Engineer: The target is a LuxR C-terminal-related transcriptional regulator from Oxalobacter: MQETLLLTSREKEILDLSMKGIGCKQIALHLGISTSTVKKHRSSLMDETGASSMVELVGRMTDEKK

The starting design is a 93-residue minibinder: SFLNPRIPKKYKDEFEAIDKIKSLEEQSEREMEVTKRILKEYGLEDRPDVQETVKGMEEDPLLLDVMLEKDKNGNYLLEVFAGSGHFILEIDN

Predicted structure:
């Protein structure tokens, strides 16, 4: 059974901003949270997707949106 | 580049401590200081990817984004972005 990604609303927001090339500090300012919290969410995203880096994750998502 | 040294785990700890700083300006200044120390200590300053990233962080330290990542084999990576520059270092466990 292929699992659908279970992303929290916050994780979806951070993924969307990351796909636009917005860095960790700007994400933190935009969402009113700490960079430590942003990085925890990014780490969860990578665990769930199997990506080794945010560059890899963003590249995959850009290709898959076609 | 091929020359990607493994840096000591203590640097992972340093960046994790910096992540707890509330001031983004102070956080960026600390990240830049630690990053430059690593680059000098490991002789990485002449790599083109590093040079581009250092130029970016010097132009605007708030663009500096330092991420600790875990690869498929459980090894930690330090991923550094600033402006249009980007490089990755491997962390010794």
């Amino acid at each position: 059974m292929q699992e659908t990604l279970l992303l929290t609303s916050r994780e979806k927001e951070i993924l969307d901003l990351s796909m636009k090339g917005i860095g960790c500090k700007q994400i933190a300012l935009h969402l009113g949270i700490s960079t430590s919290t942003v990085k925890k969410h990014r780490s969860s995203l990578m665990d769930e997707t199997g990506a080794s880096s945010m560059v890899e994750l963003v590249g995959r998502m850009t290709d898959e949106k076609k | 580049s091929f020359l990607n040294p493994r840096i000591p785990k203590k640097y992972k700890d340093e960046f994790e401590a910096i992540d707890k700083i509330k001031s983004l300006e102070e956080q960026s200044e600390r990240e830049m200081e630690v990053t430059k120390r690593i680059l000098k200590e490991y002789g990485l300053e002449d790599r083109p990817d590093v040079q581009e990233t250092v130029k970016g962080m010097e132009e605007d330290p708030l663009l500096l984004d330092v991420m600790l990542e875990k690869d498929k084999n459980g090894n930690y990576l330090l991923e550094v972005f600033a402006g249009s520059g980007h490089f990755i270092l491997e962390i010794d466990n």

How does it sit on the target?

Analyst: All structures and binding outcomes here are computational estimates, and none has been measured. From the binder's helices, Asp19 forms a salt bridge with target Lys39, Glu31 pairs with target Lys25 and Lys39, Leu24 rests against target Lys25 and Leu29, and Gln27 hydrogen-bonds to target Thr35.

On the binder's first strand, Asp65 pairs with target Arg42, Met67 lies against target Lys39 and Arg42, and Glu69 meets target Met46. On the later strands, Glu79 touches target Ser53, while Phe81 and His86 meet target Val55.

Engineer: Does Glu69→Met make the binder less effective?

Analyst: No, it is predicted to bind more effectively, and this mutant becomes the working design. Met69 keeps the contact with target Met46 and reaches target Ser53, while binder Glu79 gains a hydrogen bond to the backbone of target Val55. An uncharged residue probably suits the nonpolar Met46 better than a carboxylate does.

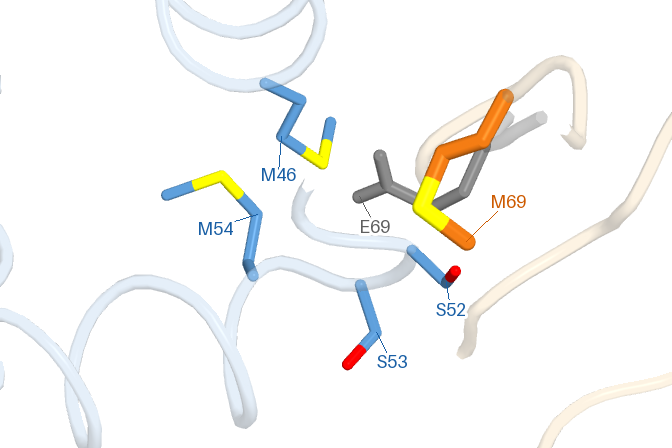
Glu69→Met, with the old side chain gray, the new one orange, and target Met46, Ser52, Ser53 and Met54 blue. Throughout, dashed lines are the polar contacts of just the one model drawn; the description keeps to bonds found in a majority of the models.

Engineer: Do Asp19→Arg, Leu24→Asp, Phe81→Ile and Ile88→Leu together tighten or loosen the complex?

Analyst: They loosen the modelled complex greatly, leaving no reliable placement for the binder. Arginine may repel target Lys39, and aspartate seems a poor replacement for leucine against target Leu29, but no single substitution can be blamed.

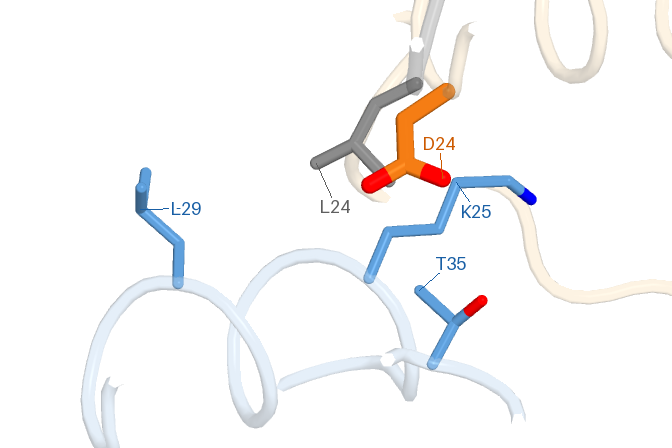
Leu24→Asp, shown with target Lys25, Leu29 and Thr35.

Engineer: With Leu68→Ile, does the binder become less sticky toward the target?

Analyst: No, it is predicted to be about equally sticky, so the substitution is not kept. Either side chain at this first-strand position only grazes target Ser43.

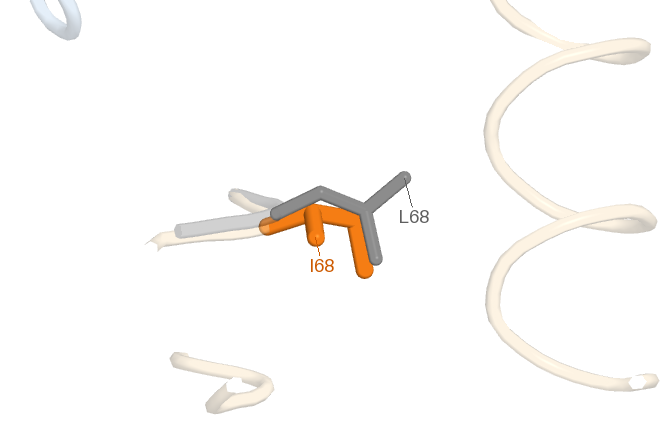
Leu68→Ile, with no target residue near enough to draw.

Engineer: If Val66→Trp were the only difference from the working design, would binding remain the same?

Analyst: Yes, predicted binding is about the same, and valine stays. On the first strand, Val66 makes a backbone hydrogen bond to target Lys39. Tryptophan leans on that lysine and makes its backbone bond to target Arg42 instead. Binder Glu31 and Met67 lose their contacts with the lysine, so gains and losses may cancel.

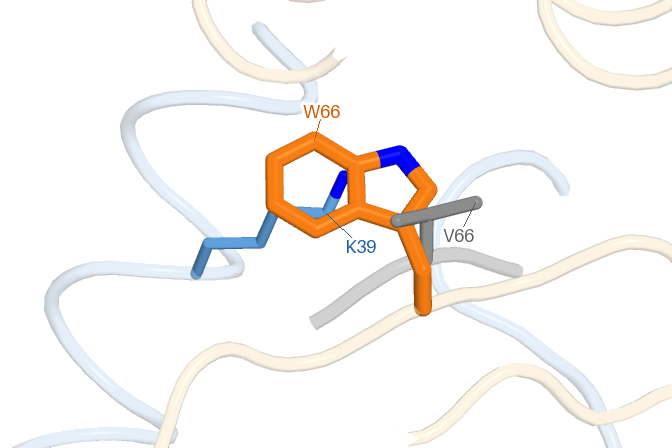
Val66→Trp beside target Lys39.

Engineer: Tell me plainly whether Met67→Glu helps or harms binding.

Analyst: It harms predicted binding severely. Met67 nestles among target Lys39, Arg42, Ser43 and Met46, whereas the mutant has no dependable bound structure. Lysine and arginine have long hydrocarbon stems beneath their charged tips, which may explain why methionine suits a seemingly positive site.

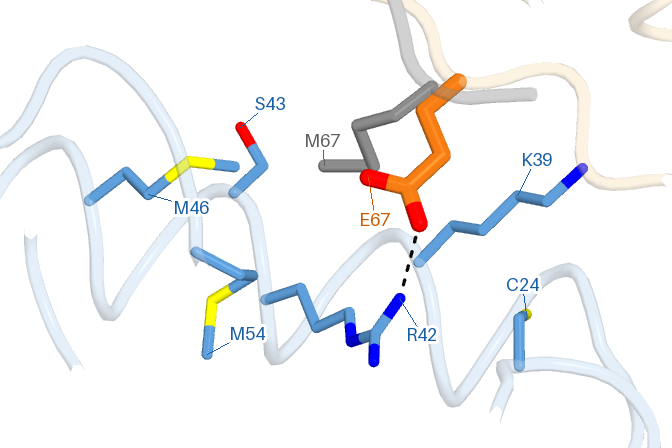
Met67→Glu among target Cys24, Lys39, Arg42, Ser43, Met46 and Met54.

Engineer: Does combining Leu24→Glu, Leu64→Val, Asp65→Leu and Met69→Thr render the binder less effective?

Analyst: Yes, far less effective in the prediction, which cannot settle on a binding arrangement. Leucine cannot reproduce Asp65's salt bridge to target Arg42 or its hydrogen bond to the backbone of target Cys24. Binder Leu24 again gives way to an acid. Either could matter, but their effects are not separated from the rest.

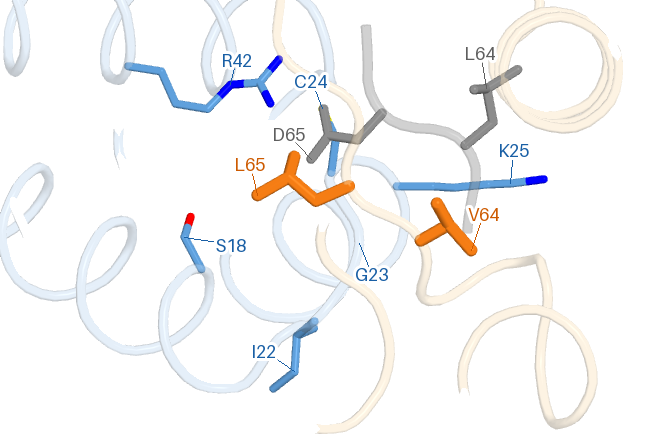
Asp65→Leu and Leu64→Val, with target residues including Gly23, Cys24, Lys25 and Arg42.

Engineer: In the model, does Asp19→Tyr tighten or loosen the complex?

Analyst: It loosens the modelled complex sharply, and the binder's position becomes uncertain. Asp19, in the first helix, lies against target Lys39 and complements its charge. Tyrosine is neutral and much larger, so the lost salt bridge, crowding or both are likely responsible.

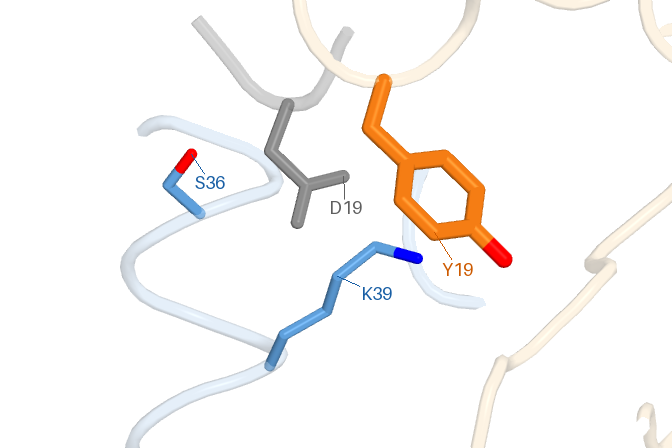
Asp19→Tyr near target Ser36 and Lys39.

Engineer: With Asp60→Asn, Leu63→Ala, Met69→Gly and Ser84→Lys, does the binder become less sticky?

Analyst: No, it is predicted to be stickier, and all four enter the working design. Binder positions 60, 63 and 84 lie in loops, with no lasting target contact before or after. Gly69 gives up methionine's packing and only brushes target Met46 and Ser52. However, binder Lys70 gains backbone hydrogen bonding with that serine, and binder Leu77 settles against it. Glycine may let the strand approach more closely, though the credit belongs to the group.

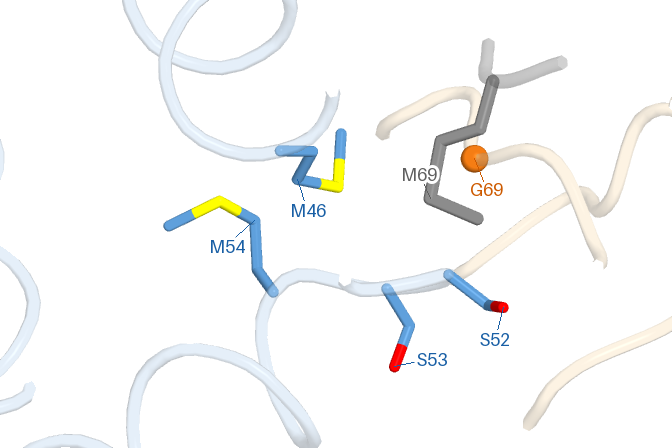
Met69→Gly, shown with target Met46, Ser52, Ser53 and Met54.

Engineer: If Ile88→Gln were the only change, would binding stay the same?

Analyst: No, it is expected to decrease. On the third strand, Ile88 only skims target Ser53, and glutamine makes similarly faint contact with target Ser53 and Val55. Yet target Ser52 loses a backbone hydrogen bond from binder Lys70 and its contact with binder Leu77. Isoleucine may help by supporting the binder's sheet.

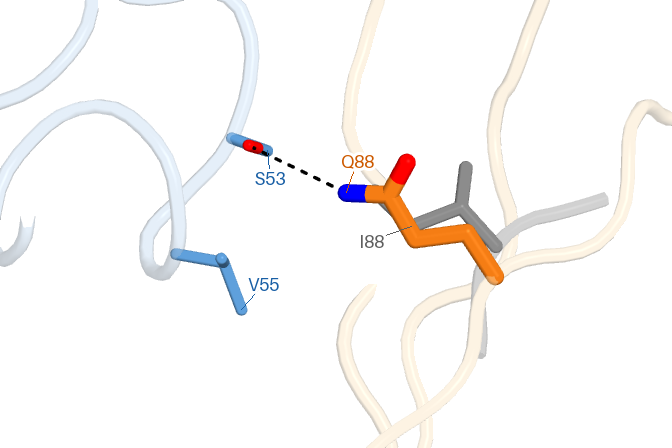
Ile88→Gln near target Ser53 and Val55.

Engineer: Plainly, does His86→Leu help or harm?

Analyst: Neither, really, by the prediction, so histidine stays. Both residues rest against target Val55 from the third strand. Leucine suits a nonpolar partner, but binder Leu77 and Phe81 lose their packing against the target, perhaps offsetting any benefit.

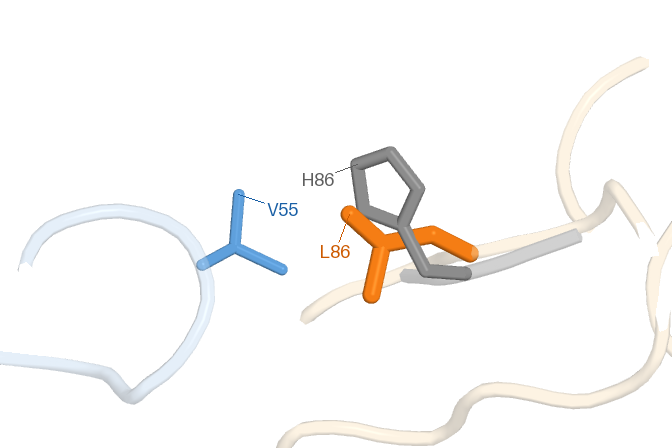
His86→Leu beside target Val55.

Engineer: Do Asp65→Ser, Leu77→Lys, Glu79→Gly and Phe81→Arg make the binder less effective?

Analyst: Yes, computed binding is far weaker, with no trustworthy complex to inspect. Serine cannot form Asp65's salt bridge with target Arg42. The other three rewrite the second strand where it meets target Ser52 through Val55, removing the Glu79 carboxylate that hydrogen-bonds to the backbone of target Met54 and Val55. How the damage divides among them is unknown.

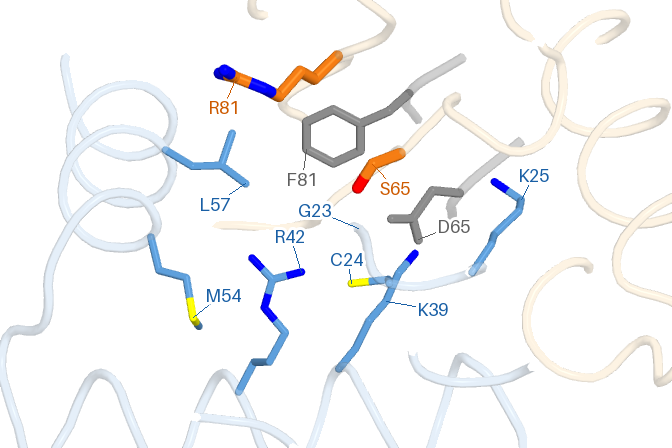
Asp65→Ser and Phe81→Arg, with target residues including Cys24, Arg42 and Met54.

Engineer: Does Phe81→Lys alone tighten or loosen the complex?

Analyst: It tightens the modelled complex and joins the working design. Phenylalanine lies against target Met54 and Val55, while lysine hardly reaches the valine. Elsewhere, binder Glu79 gains packing against that valine, binder Leu62 meets target Lys25, and binder Asp19 adds a backbone hydrogen bond to target Ser36. Binder Ser28 loses its hydrogen bond to target Lys25, and binder Leu77 leaves target Ser52. The benefit may come from a small reseating of the whole binder.

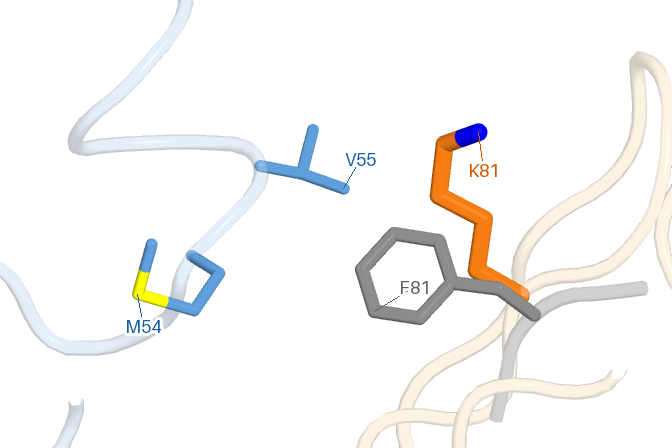
Phe81→Lys near target Met54 and Val55.

Engineer: Is the Met67→Asn mutant less sticky toward the target?

Analyst: Yes, it is predicted to be less sticky. Asparagine hydrogen-bonds to target Arg42 but gives up methionine's packing against target Lys39, Arg42, Ser43 and Met46. Binder Leu62 and Glu79 also lose some packing. A short polar side chain apparently cannot make up for the missing nonpolar surface.

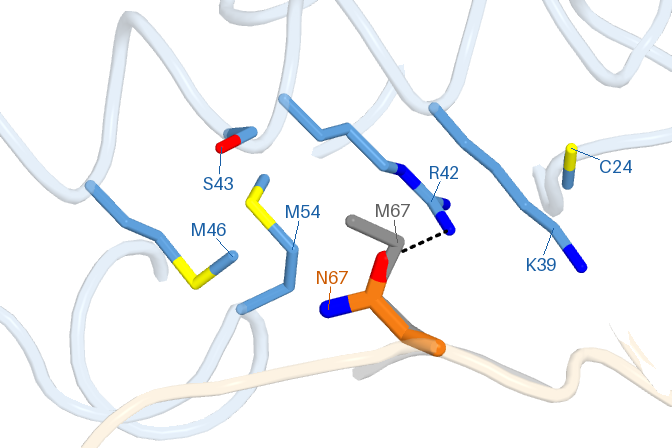
Met67→Asn, with target residues including Lys39, Arg42, Ser43 and Met46.

Engineer: If Leu68→Ile were the only difference from the present working design, would binding remain the same?

Analyst: No, predicted binding increases, and the substitution is carried forward. Both side chains only graze target Met46, and binder Met67 loses its contact with target Ser43, so the contacts do not explain the gain. The same substitution is neutral in the earlier design, suggesting that its effect depends on the surrounding sequence.

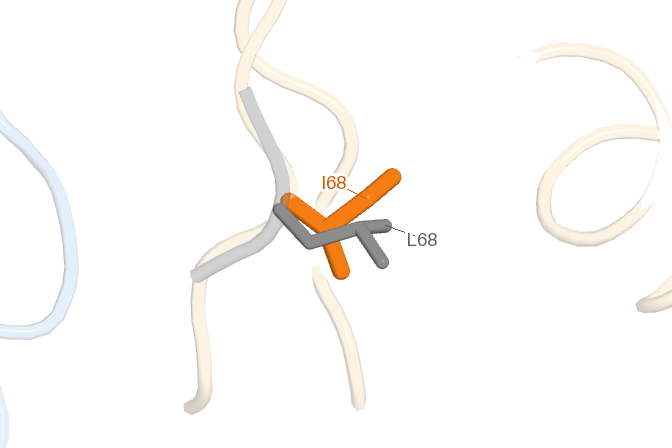
Leu68→Ile, with no target residue close enough to appear.

Engineer: Tell me plainly whether Met67→Leu helps or harms.

Analyst: It harms predicted binding greatly. Leucine keeps contact with target Lys39 and Arg42, but trades target Cys24 for Met46 and Met54. Binder Leu62 leaves target Lys25, and the bond between the backbones of binder Lys70 and target Ser52 disappears. Being nonpolar seems insufficient: a branched side chain may not fit where flexible methionine does.

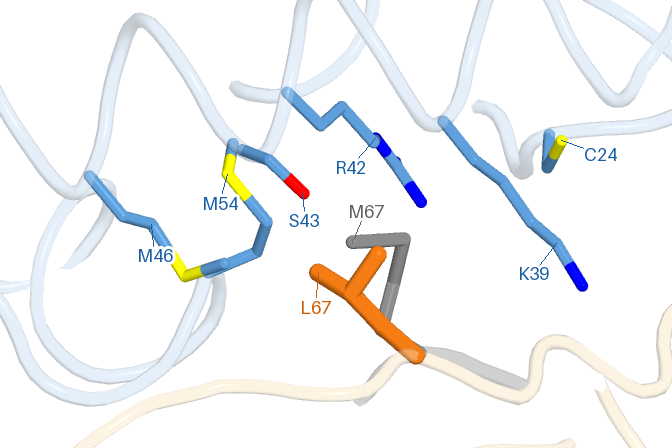
Met67→Leu, with target residues including Cys24, Lys39, Arg42, Met46 and Met54.

Engineer: Does Leu62→Glu render the binder less effective?

Analyst: No, it is computed to be about equally effective, and leucine stays. This loop residue exchanges packing against target Lys25 and Gln26 for a backbone hydrogen bond to that glutamine, while binder Gln27 loses packing against target Thr35. The position appears to tolerate either chemistry.

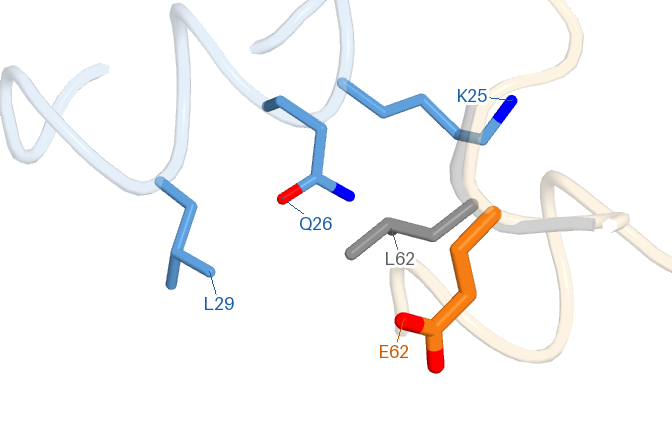
Leu62→Glu near target Lys25, Gln26 and Leu29.

Engineer: In the present working design, does Met67→Glu tighten or loosen the complex?

Analyst: It loosens the modelled complex greatly. Glutamate still touches target Cys24 and Lys39, and even forms a salt bridge with target Arg42. But binder Asp19 and Lys70 lose backbone hydrogen bonds to target Ser36 and Ser52, respectively, and binder Leu62 loses its hold on target Lys25. The salt bridge probably cannot repay the cost of stripping water from a carboxylate.

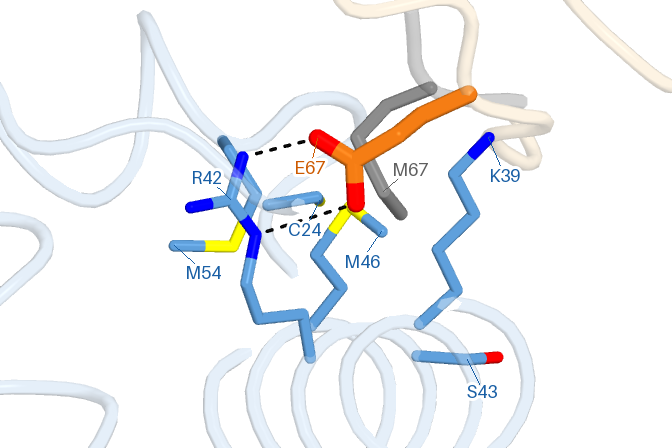
Met67→Glu, with target residues including Cys24, Lys39 and Arg42.

Engineer: Which design comes out best overall?

Analyst: The one carrying Asp60→Asn, Leu63→Ala, Leu68→Ile, Glu69→Gly, Phe81→Lys and Ser84→Lys, which is predicted to bind far better than the start: SFLNPRIPKKYKDEFEAIDKIKSLEEQSEREMEVTKRILKEYGLEDRPDVQETVKGMEENPLALDVMIGKDKNGNYLLEVKAGKGHFILEIDN

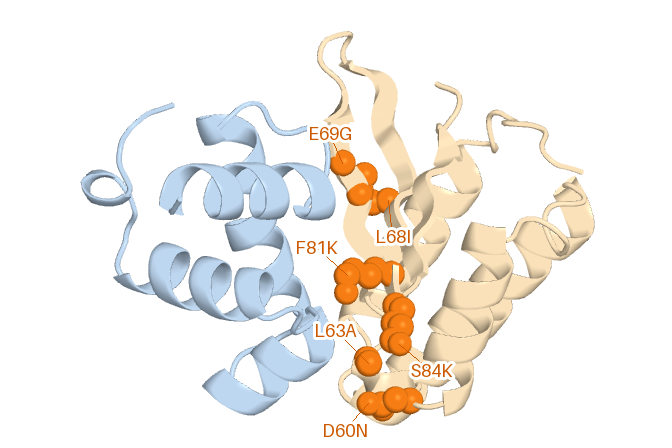
The whole final complex, with the target pale blue, the binder pale orange and side chains that differ from the start as orange spheres.

Engineer: What does this target want from a binder?

Analyst: The predictions favor acidic side chains facing its basic residues: binder Asp19 at target Lys39, binder Glu31 at target Lys25 and Lys39, and binder Asp65 at target Arg42. Only Asp19 has the support of a single substitution. Amid these charges, they favor an unbranched, nonpolar methionine at binder position 67.

Along the target's Ser52 to Val55 stretch, they favor hydrogen bonds from the binder's Lys70 backbone and Glu79 side chain. Nearby on the binder, lysine beats phenylalanine at 81, isoleucine beats glutamine at 88, and position 69 does well uncharged, with glycine supported only as part of a group. Binder Leu24 supplies nonpolar contact with target Leu29, and isoleucine at binder position 68 helps only in the later background.

The predictions argue against tyrosine at binder position 19 and against glutamate, asparagine or leucine at 67. They also warn against judging a substitution by its own new contact, since a local gain can come with losses across the interface.